Antibody Fv variants against a family 25 glycosyl hydrolase

The target is a glycosyl hydrolase of family 25 from Selenomonadaceae.

Target sequence: MKGIDVSYANGRVNWDAVAAAGYKFAICRCTYGRHGIDETFIENVNGAHAAGLQVGAYHYSYALNVSQAIEEAEHCRKVIEDAGVLLELPVWFDMEDADGYKVKNGFAFDPNEITAMCRAFLDNIQLNCGVYASFSWLTTYIDWQSLGCAVWNAEWGPGDDIKGMMWQYTDNQHIPGAGYFDANYIYES

Starting Fv, with heavy (HC) and light (LC) chains each numbered sequentially: VH: QVQLVQSGAEVKKPGASVKVSCKASGYDFTLYYAHWVRQAPGQGLEWMGRILAVNGFTKYAPRLQDRVTMTRDTSTSTVYMELSSLRSEDTAVYYCARGTNLSPLDYWGQGTTVTVSS VL: DVVMTQSPLSLPVTLGQPASISCKSSQSLETIVGDNWLHWFQQRPGQSPRRLIYKVSNRSSGVPDRFSGSGSGTDFTLKISRVEAEDVGVYYCMQSQEVPDTFGQGTRLEIK

Structure prediction before any mutation:
Amino acid sequence: MKGIDVSYANGRVNWDAVAAAGYKFAICRCTYGRHGIDETFIENVNGAHAAGLQVGAYHYSYALNVSQAIEEAEHCRKVIEDAGVLLELPVWFDMEDADGYKVKNGFAFDPNEITAMCRAFLDNIQLNCGVYASFSWLTTYIDWQSLGCAVWNAEWGPGDDIKGMMWQYTDNQHIPGAGYFDANYIYES
Amino acid sequence: QVQLVQSGAEVKKPGASVKVSCKASGYDFTLYYAHWVRQAPGQGLEWMGRILAVNGFTKYAPRLQDRVTMTRDTSTSTVYMELSSLRSEDTAVYYCARGTNLSPLDYWGQGTTVTVSS
Amino acid sequence: DVVMTQSPLSLPVTLGQPASISCKSSQSLETIVGDNWLHWFQQRPGQSPRRLIYKVSNRSSGVPDRFSGSGSGTDFTLKISRVEAEDVGVYYCMQSQEVPDTFGQGTRLEIK
Repeated sequence: MKGIDVSYANGRVNWDAVAAAGYKFAICRCTYGRHGIDETFIENVNGAHAAGLQVGAYHYSYALNVSQAIEEAEHCRKVIEDAGVLLELPVWFDMEDADGYKVKNGFAFDPNEITAMCRAFLDNIQLNCGVYASFSWLTTYIDWQSLGCAVWNAEWGPGDDIKGMMWQYTDNQHIPGAGYFDANYIYES
Repeated sequence: QVQLVQSGAEVKKPGASVKVSCKASGYDFTLYYAHWVRQAPGQGLEWMGRILAVNGFTKYAPRLQDRVTMTRDTSTSTVYMELSSLRSEDTAVYYCARGTNLSPLDYWGQGTTVTVSS
Repeated sequence: DVVMTQSPLSLPVTLGQPASISCKSSQSLETIVGDNWLHWFQQRPGQSPRRLIYKVSNRSSGVPDRFSGSGSGTDFTLKISRVEAEDVGVYYCMQSQEVPDTFGQGTRLEIK
């Protein structure tokens, strides 16, 4: 089934148009770093549910070590609990460095440390969970097979070389009446 | 500006191996695939495979997978294609080309002629 | 392997006139999510190939707007609205949906 992922960067989402285009789920950014809260999280969860979509969440990691990844898991869990929302789909640990925060802070990009940070979040979130990363990160830094978790592979193109639970196949899907979104596919069993 | 500069022409005997290099410049080498495509004299184009520069992940054409090996050296921004057990039908111009899965084969090298003759 | 079939294989065109090249795949190039991974390349005499169009209709940087692509599923078309002398060469379609990536056999465009 197809779905989108969203954050405050998407602004107000026309959820009825998303549902009308045949999308069945939304993954909404909940938190980022140790203290950040996406101010659109509750609005996006409620809007997606009202349109009949299944909902999950994601957390954008700014962790530089295992201890910070644990703090991020505790923060994300508390925000979801305090929001009182129902999530039918996992909470995803978003492991990337799109804005260069890790580079700027002298992070060494050690594959063992990055994998350990992922494990720490997964072990401490206490919710159904998985890891989101690019194909490059999943094949360079993250020993996703040893983690034994759900995997959300970002590999924009014709196919998914990981075939975990979910595939992000584009960051620029046009949906008539709603705009442009990251688009995803969940494999049926 | 994006450039892909390949090694010089090679003449080989049947049964030998050839290793062609492709040096990249003008872009972040680690973010891209390098593809190899060959063209026999008077013939069309044949895709041989690709390698992801950051980690060496490869996909090979099944017809060639037993004879082709692609590698890279990130310190020199260079990719390599090695073809073993050469046959006369391997005589071709060998091209490297860069791309992503979203935007494949967007810039091409100048080509390397490999001649296999007895 | 996906077989890509081009027609015509030889295309003599009067300068300034339109040209059209057909590419047909042995299976649908439409992915499970609805994208079509079909691309067009030009090879001028004595030169390396050059990408013209990727993903059916997206023109590469520096390619004139007289080149356009269309199609879906198994049937794709490259059009040149007004052929110029510099357009002489061989044109290839290519699919990247299924490994191995495969090219059509080529269409030789010549000025009459």

Every structure and outcome here reflects how a prediction model sees the interface, and none comes from a laboratory measurement.

The first variant, HC K59T, scores below the starting design. HC K59, in CDR-H2, forms a salt bridge with target D161. Threonine is short and uncharged, and the variant has no reliable pose, plausibly because that bridge is gone. The lysine stays.

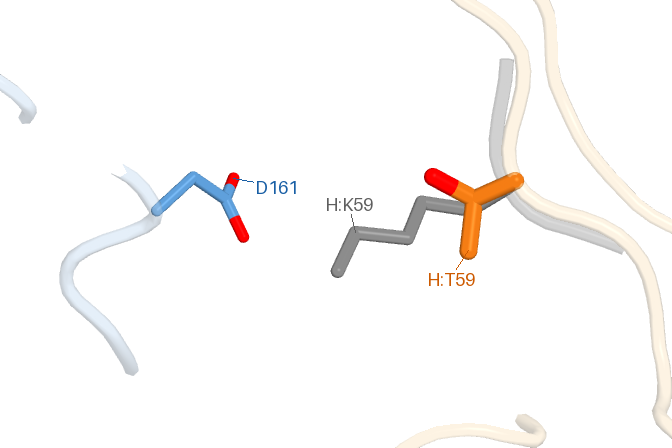
HC K59T overlaid on the earlier pose, with the old side chain in gray, the new one in orange and target D161 in blue. Each close-up shows one of several predicted models, with close polar atoms joined by dashes; the text counts only contacts that most of the models share.

LC T31N makes predicted binding much stronger. In CDR-L1, the threonine rests against target P158, whereas asparagine hydrogen-bonds to that residue's backbone. Proline has no backbone NH, but its carbonyl can accept a bond from a side-chain amide, which probably accounts for the gain. This becomes the best design so far.

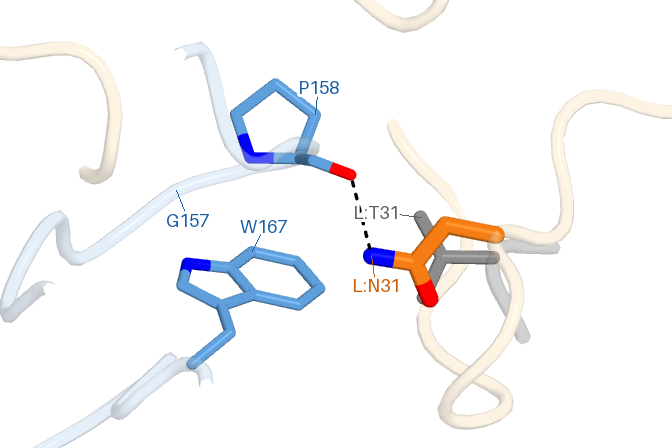
LC T31N beside target G157, P158 and W167.

HC K59Y scores far below the best design so far and is dropped. The salt bridge to target D161 is again given up, and the model cannot place the variant with confidence. Tyrosine offers length and a hydroxyl, so the two replacements together suggest that this position needs the positive charge.

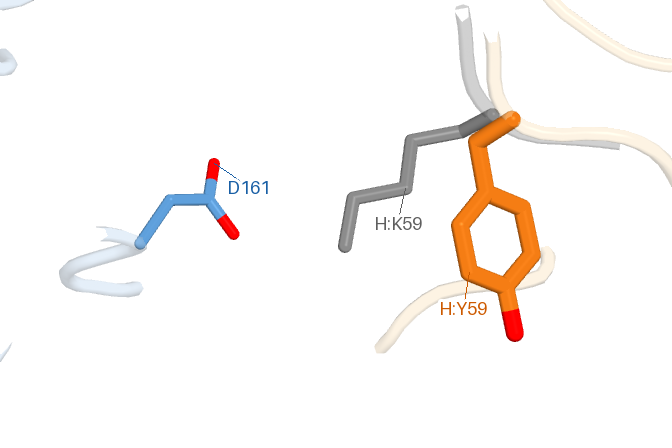
HC K59Y near target D161, overlaid on the earlier pose.

LC I32L/W37P is strongly disfavored by the calculation and is set aside. Beforehand, LC I32 lies against target Y185, and the framework residue LC W37 covers target G157 and P158; afterward, the pose is uncertain. Proline removes a broad ring and may distort the framework strand, making it the likelier cause, though neither change is tested alone.

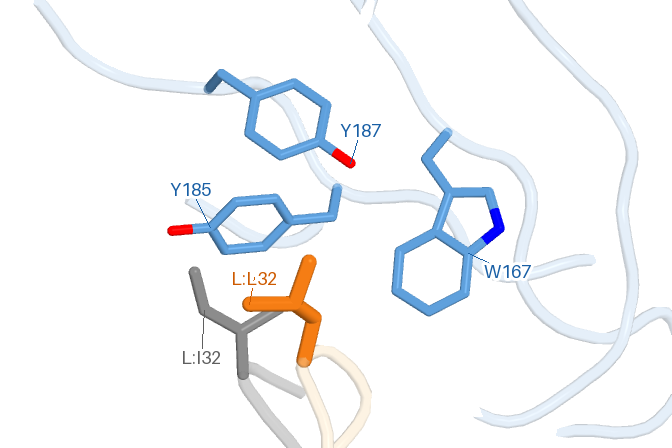
LC I32L overlaid on the earlier pose, with target W167, Y185 and Y187.

With HC Y33R/LC N31Y, predicted affinity is much lower, and neither change is kept. HC Y33, in CDR-H1, only grazes target F135 and E155, while LC N31 supplies the hydrogen bond to the target P158 backbone. The variant adds a charge at one site, loses the amide at the other and yields no dependable pose. This pair alone cannot separate the two effects.

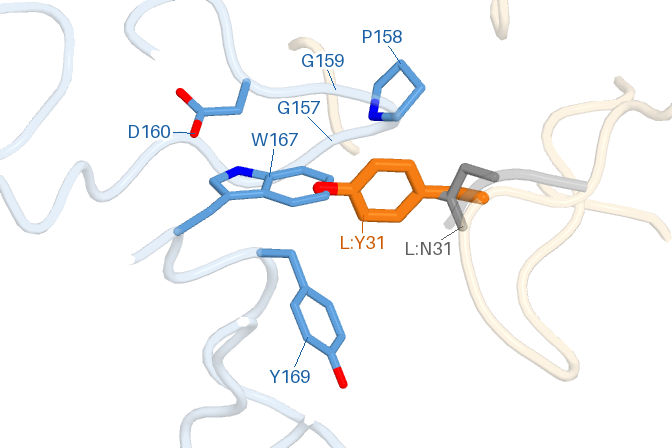
LC N31Y overlaid on the earlier pose, near target G157 to D160, W167 and Y169.

HC L52G/LC D35Y scores far below the best design so far and is discarded. HC L52 sits against target F135, and LC D35 has only marginal contact with target Y169. No trustworthy pose emerges for the variant. Glycine may leave the phenylalanine uncovered, or the larger tyrosine may crowd its surroundings, or both.

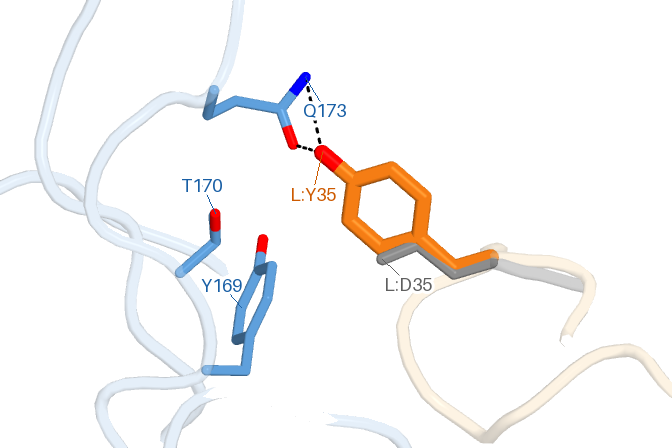
LC D35Y with target Y169, T170 and Q173.

HC V54M leaves predicted binding about the same. The CDR-H2 valine just brushes target S136 and T140, while methionine reaches far enough to pack against target T140 and Y141. Hydrogen bonds also appear from HC N55 to the target T139 backbone and from HC N101 to target E155. The added contacts do not explain the flat result, and valine stays.

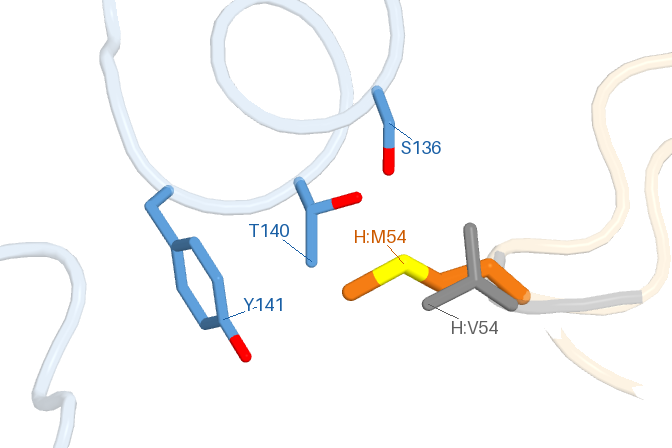
HC V54M with target S136, T140 and Y141.

For HC Y33L/LC V33K, predicted binding is much weaker, and the pair is dropped. HC Y33 makes only light contact with target F135 and E155, but LC V33 nestles among target K2, W167, Y169 and Y185. A lysine there would bring a charge into a largely aromatic patch, next to another lysine. That could explain why the pose becomes unreliable, although the HC change may contribute.

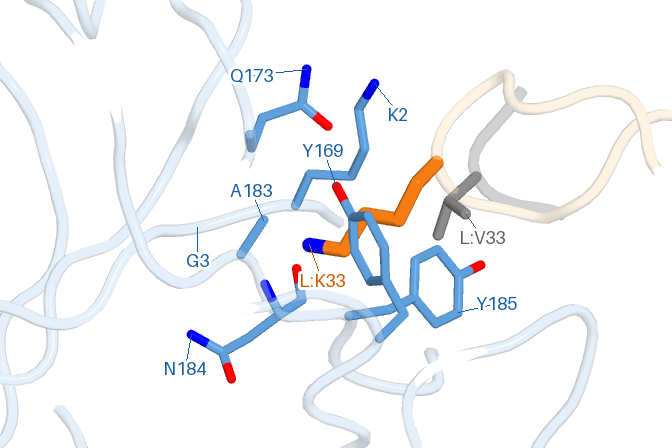
LC V33K overlaid on the earlier pose, among target residues including K2, Y169 and Y185.

LC N31Y on its own is strongly disfavored. The amide that bonds to the target P158 backbone gives way to a bulky ring, which probably cannot make the same bond in the same space, and the model finds no convincing placement. This change is thus enough for a large loss without HC Y33R, whose own effect remains unknown. Asparagine is retained.

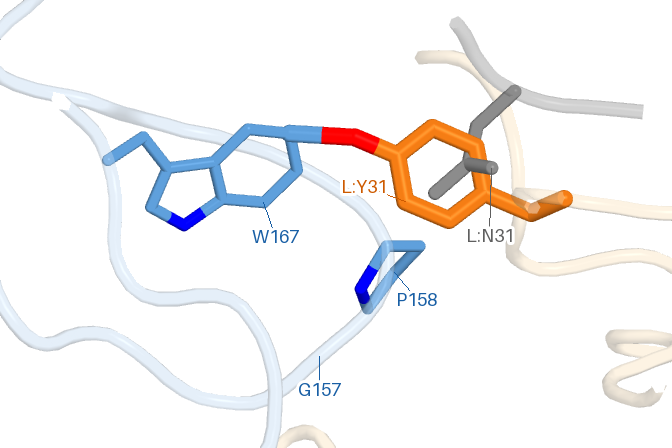
LC N31Y beside target G157, P158 and W167.

HC N101V/LC N31I has much lower predicted affinity and is not carried forward. HC N101, in CDR-H3, skims the target loop from E155 to P158. Isoleucine at LC 31 has no side-chain donor for the target P158 backbone, a likely reason for the uncertain pose, but the valine's share cannot be separated out.

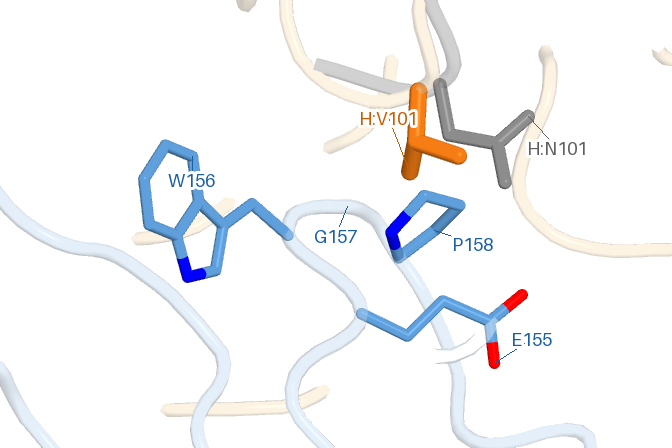
HC N101V overlaid on the earlier pose, along target E155 to P158.

HC N101G is favored by the calculation and joins LC T31N in the best design so far. Glycine stays in slight contact with target W156, G157 and P158 and no longer reaches E155. Elsewhere, packing against target W167 passes from LC V33 to LC I32. The contacts offer no clear cause; a smaller, more flexible residue may let CDR-H3 settle more easily along the target loop.

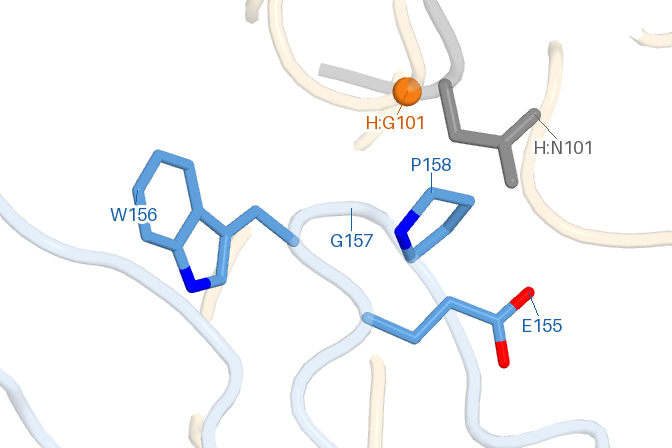
HC N101G with target E155, W156, G157 and P158.

HC N55V/LC N31V makes predicted binding much weaker, so both asparagines stay. HC N55 hydrogen-bonds to target T139 and T140, in a helix, and LC N31 to the target P158 backbone. Valine's side chain can do neither job, and the variant cannot be placed reliably. Losing these polar contacts is the probable cause, though the cost of each is unresolved.

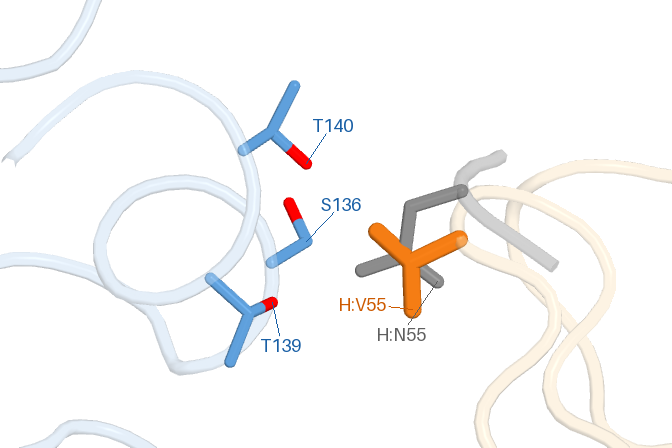
HC N55V with target S136, T139 and T140.

LC S96N/Q97L scores above the best design so far, and both changes are carried forward. These CDR-L3 positions touch target P158 only lightly, before and after, so the contacts do not account for the gain. An effect on the shape of the binder loop is possible, and neither change can be credited alone.

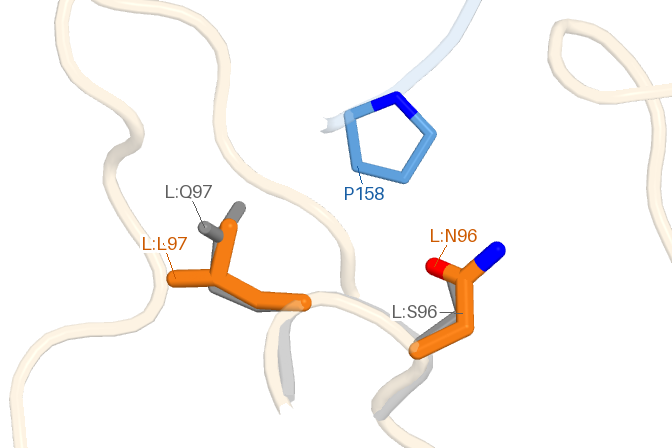
LC S96N/Q97L beside target P158.

With LC W37F, predicted affinity is lower, and tryptophan is kept. Phenylalanine still lies against target G157 and P158, and HC L102 gains a contact with target G157. A glycine-proline stretch offers a shallow surface suited to a flat ring, and the larger indole probably covers it more fully.

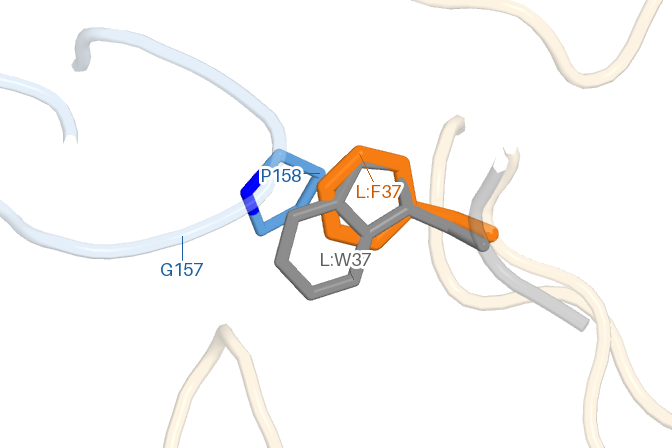
LC W37F with target G157 and P158.

HC F57L scores about level with the best design so far. Both side chains pack against target F135, which suggests that this CDR-H2 position needs hydrophobic bulk more than an aromatic ring. The change is not adopted.

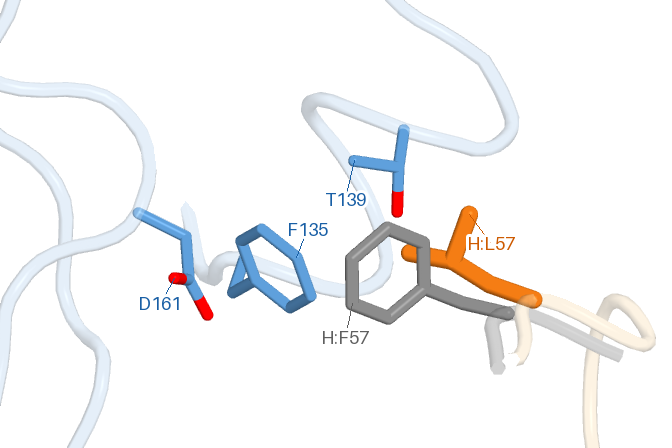
HC F57L with target F135, T139 and D161.

HC V54T leaves predicted affinity essentially unchanged. Threonine, similar to valine in shape but polar, turns a glancing contact with target S136 into closer packing. That contact appears to add little, and valine remains.

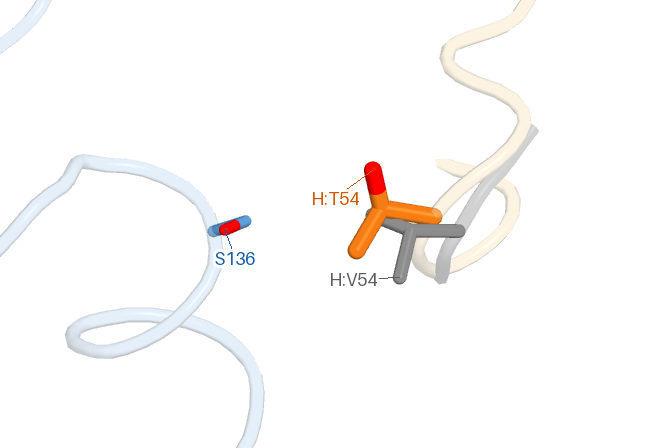
HC V54T beside target S136.

HC V54S is neither favored nor disfavored, and is not kept. Serine, like valine, only brushes target S136. Since methionine, threonine and serine all score much as valine does, this position probably lies at a tolerant edge of the interface.

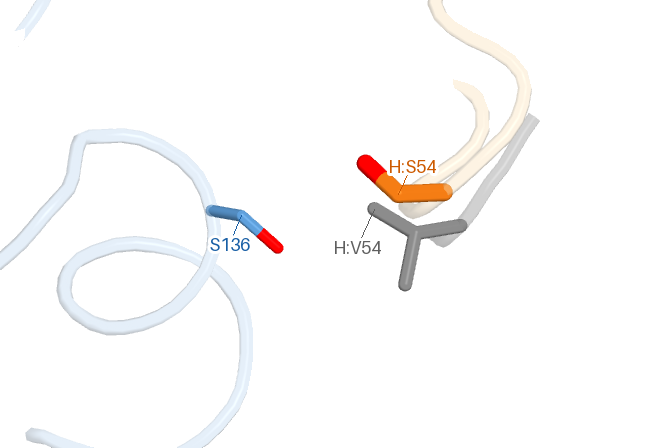
HC V54S beside target S136.

The best design overall carries HC N101G and LC T31N/S96N/Q97L. Its predicted binding is much stronger than that of the starting design, and its interface is modelled with confidence.

Final sequence: VH: QVQLVQSGAEVKKPGASVKVSCKASGYDFTLYYAHWVRQAPGQGLEWMGRILAVNGFTKYAPRLQDRVTMTRDTSTSTVYMELSSLRSEDTAVYYCARGTGLSPLDYWGQGTTVTVSS VL: DVVMTQSPLSLPVTLGQPASISCKSSQSLENIVGDNWLHWFQQRPGQSPRRLIYKVSNRSSGVPDRFSGSGSGTDFTLKISRVEAEDVGVYYCMQNLEVPDTFGQGTRLEIK

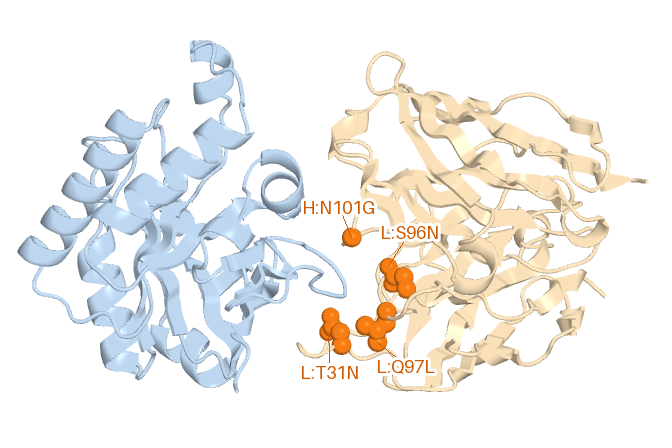
The whole final complex, with the target in pale blue, the binder in pale orange and the side chains that differ from the start as orange spheres.

Against this target, the predictions favor a close fit around the loop from W156 to P158. The clearest preference is for asparagine at LC 31, hydrogen-bonded to the target P158 backbone: threonine and tyrosine score far below it, as do paired changes that include isoleucine or valine there. LC 37 is best served by the broad ring of tryptophan over target G157 and P158. Glycine is preferred to asparagine at HC 101, next to HC L102, which packs against target W156 in the final design. LC N96 and L97 are favored as a pair, for reasons the contacts do not show.

On the CDR-H2 side, the favored design has a positive charge at HC 59 for target D161, a hydrogen-bonding amide at HC 55 for target T139 and T140, and hydrophobic residues at HC 52 and 57 for target F135. In CDR-L1, the aliphatic LC I32 and V33 cover the target strand residues K2, W167, Y169 and Y185. Support for HC 52, HC 55, LC 32 and LC 33 comes only from contacts and paired changes, so it is less certain. HC 57 accepts leucine and HC 54 accepts varied side chains, without predicted gain. The calculations argue against neutralizing HC 59, shrinking LC 37 or replacing the amide at LC 31 and, more tentatively, against glycine at HC 52, valine at HC 55 or lysine at LC 33.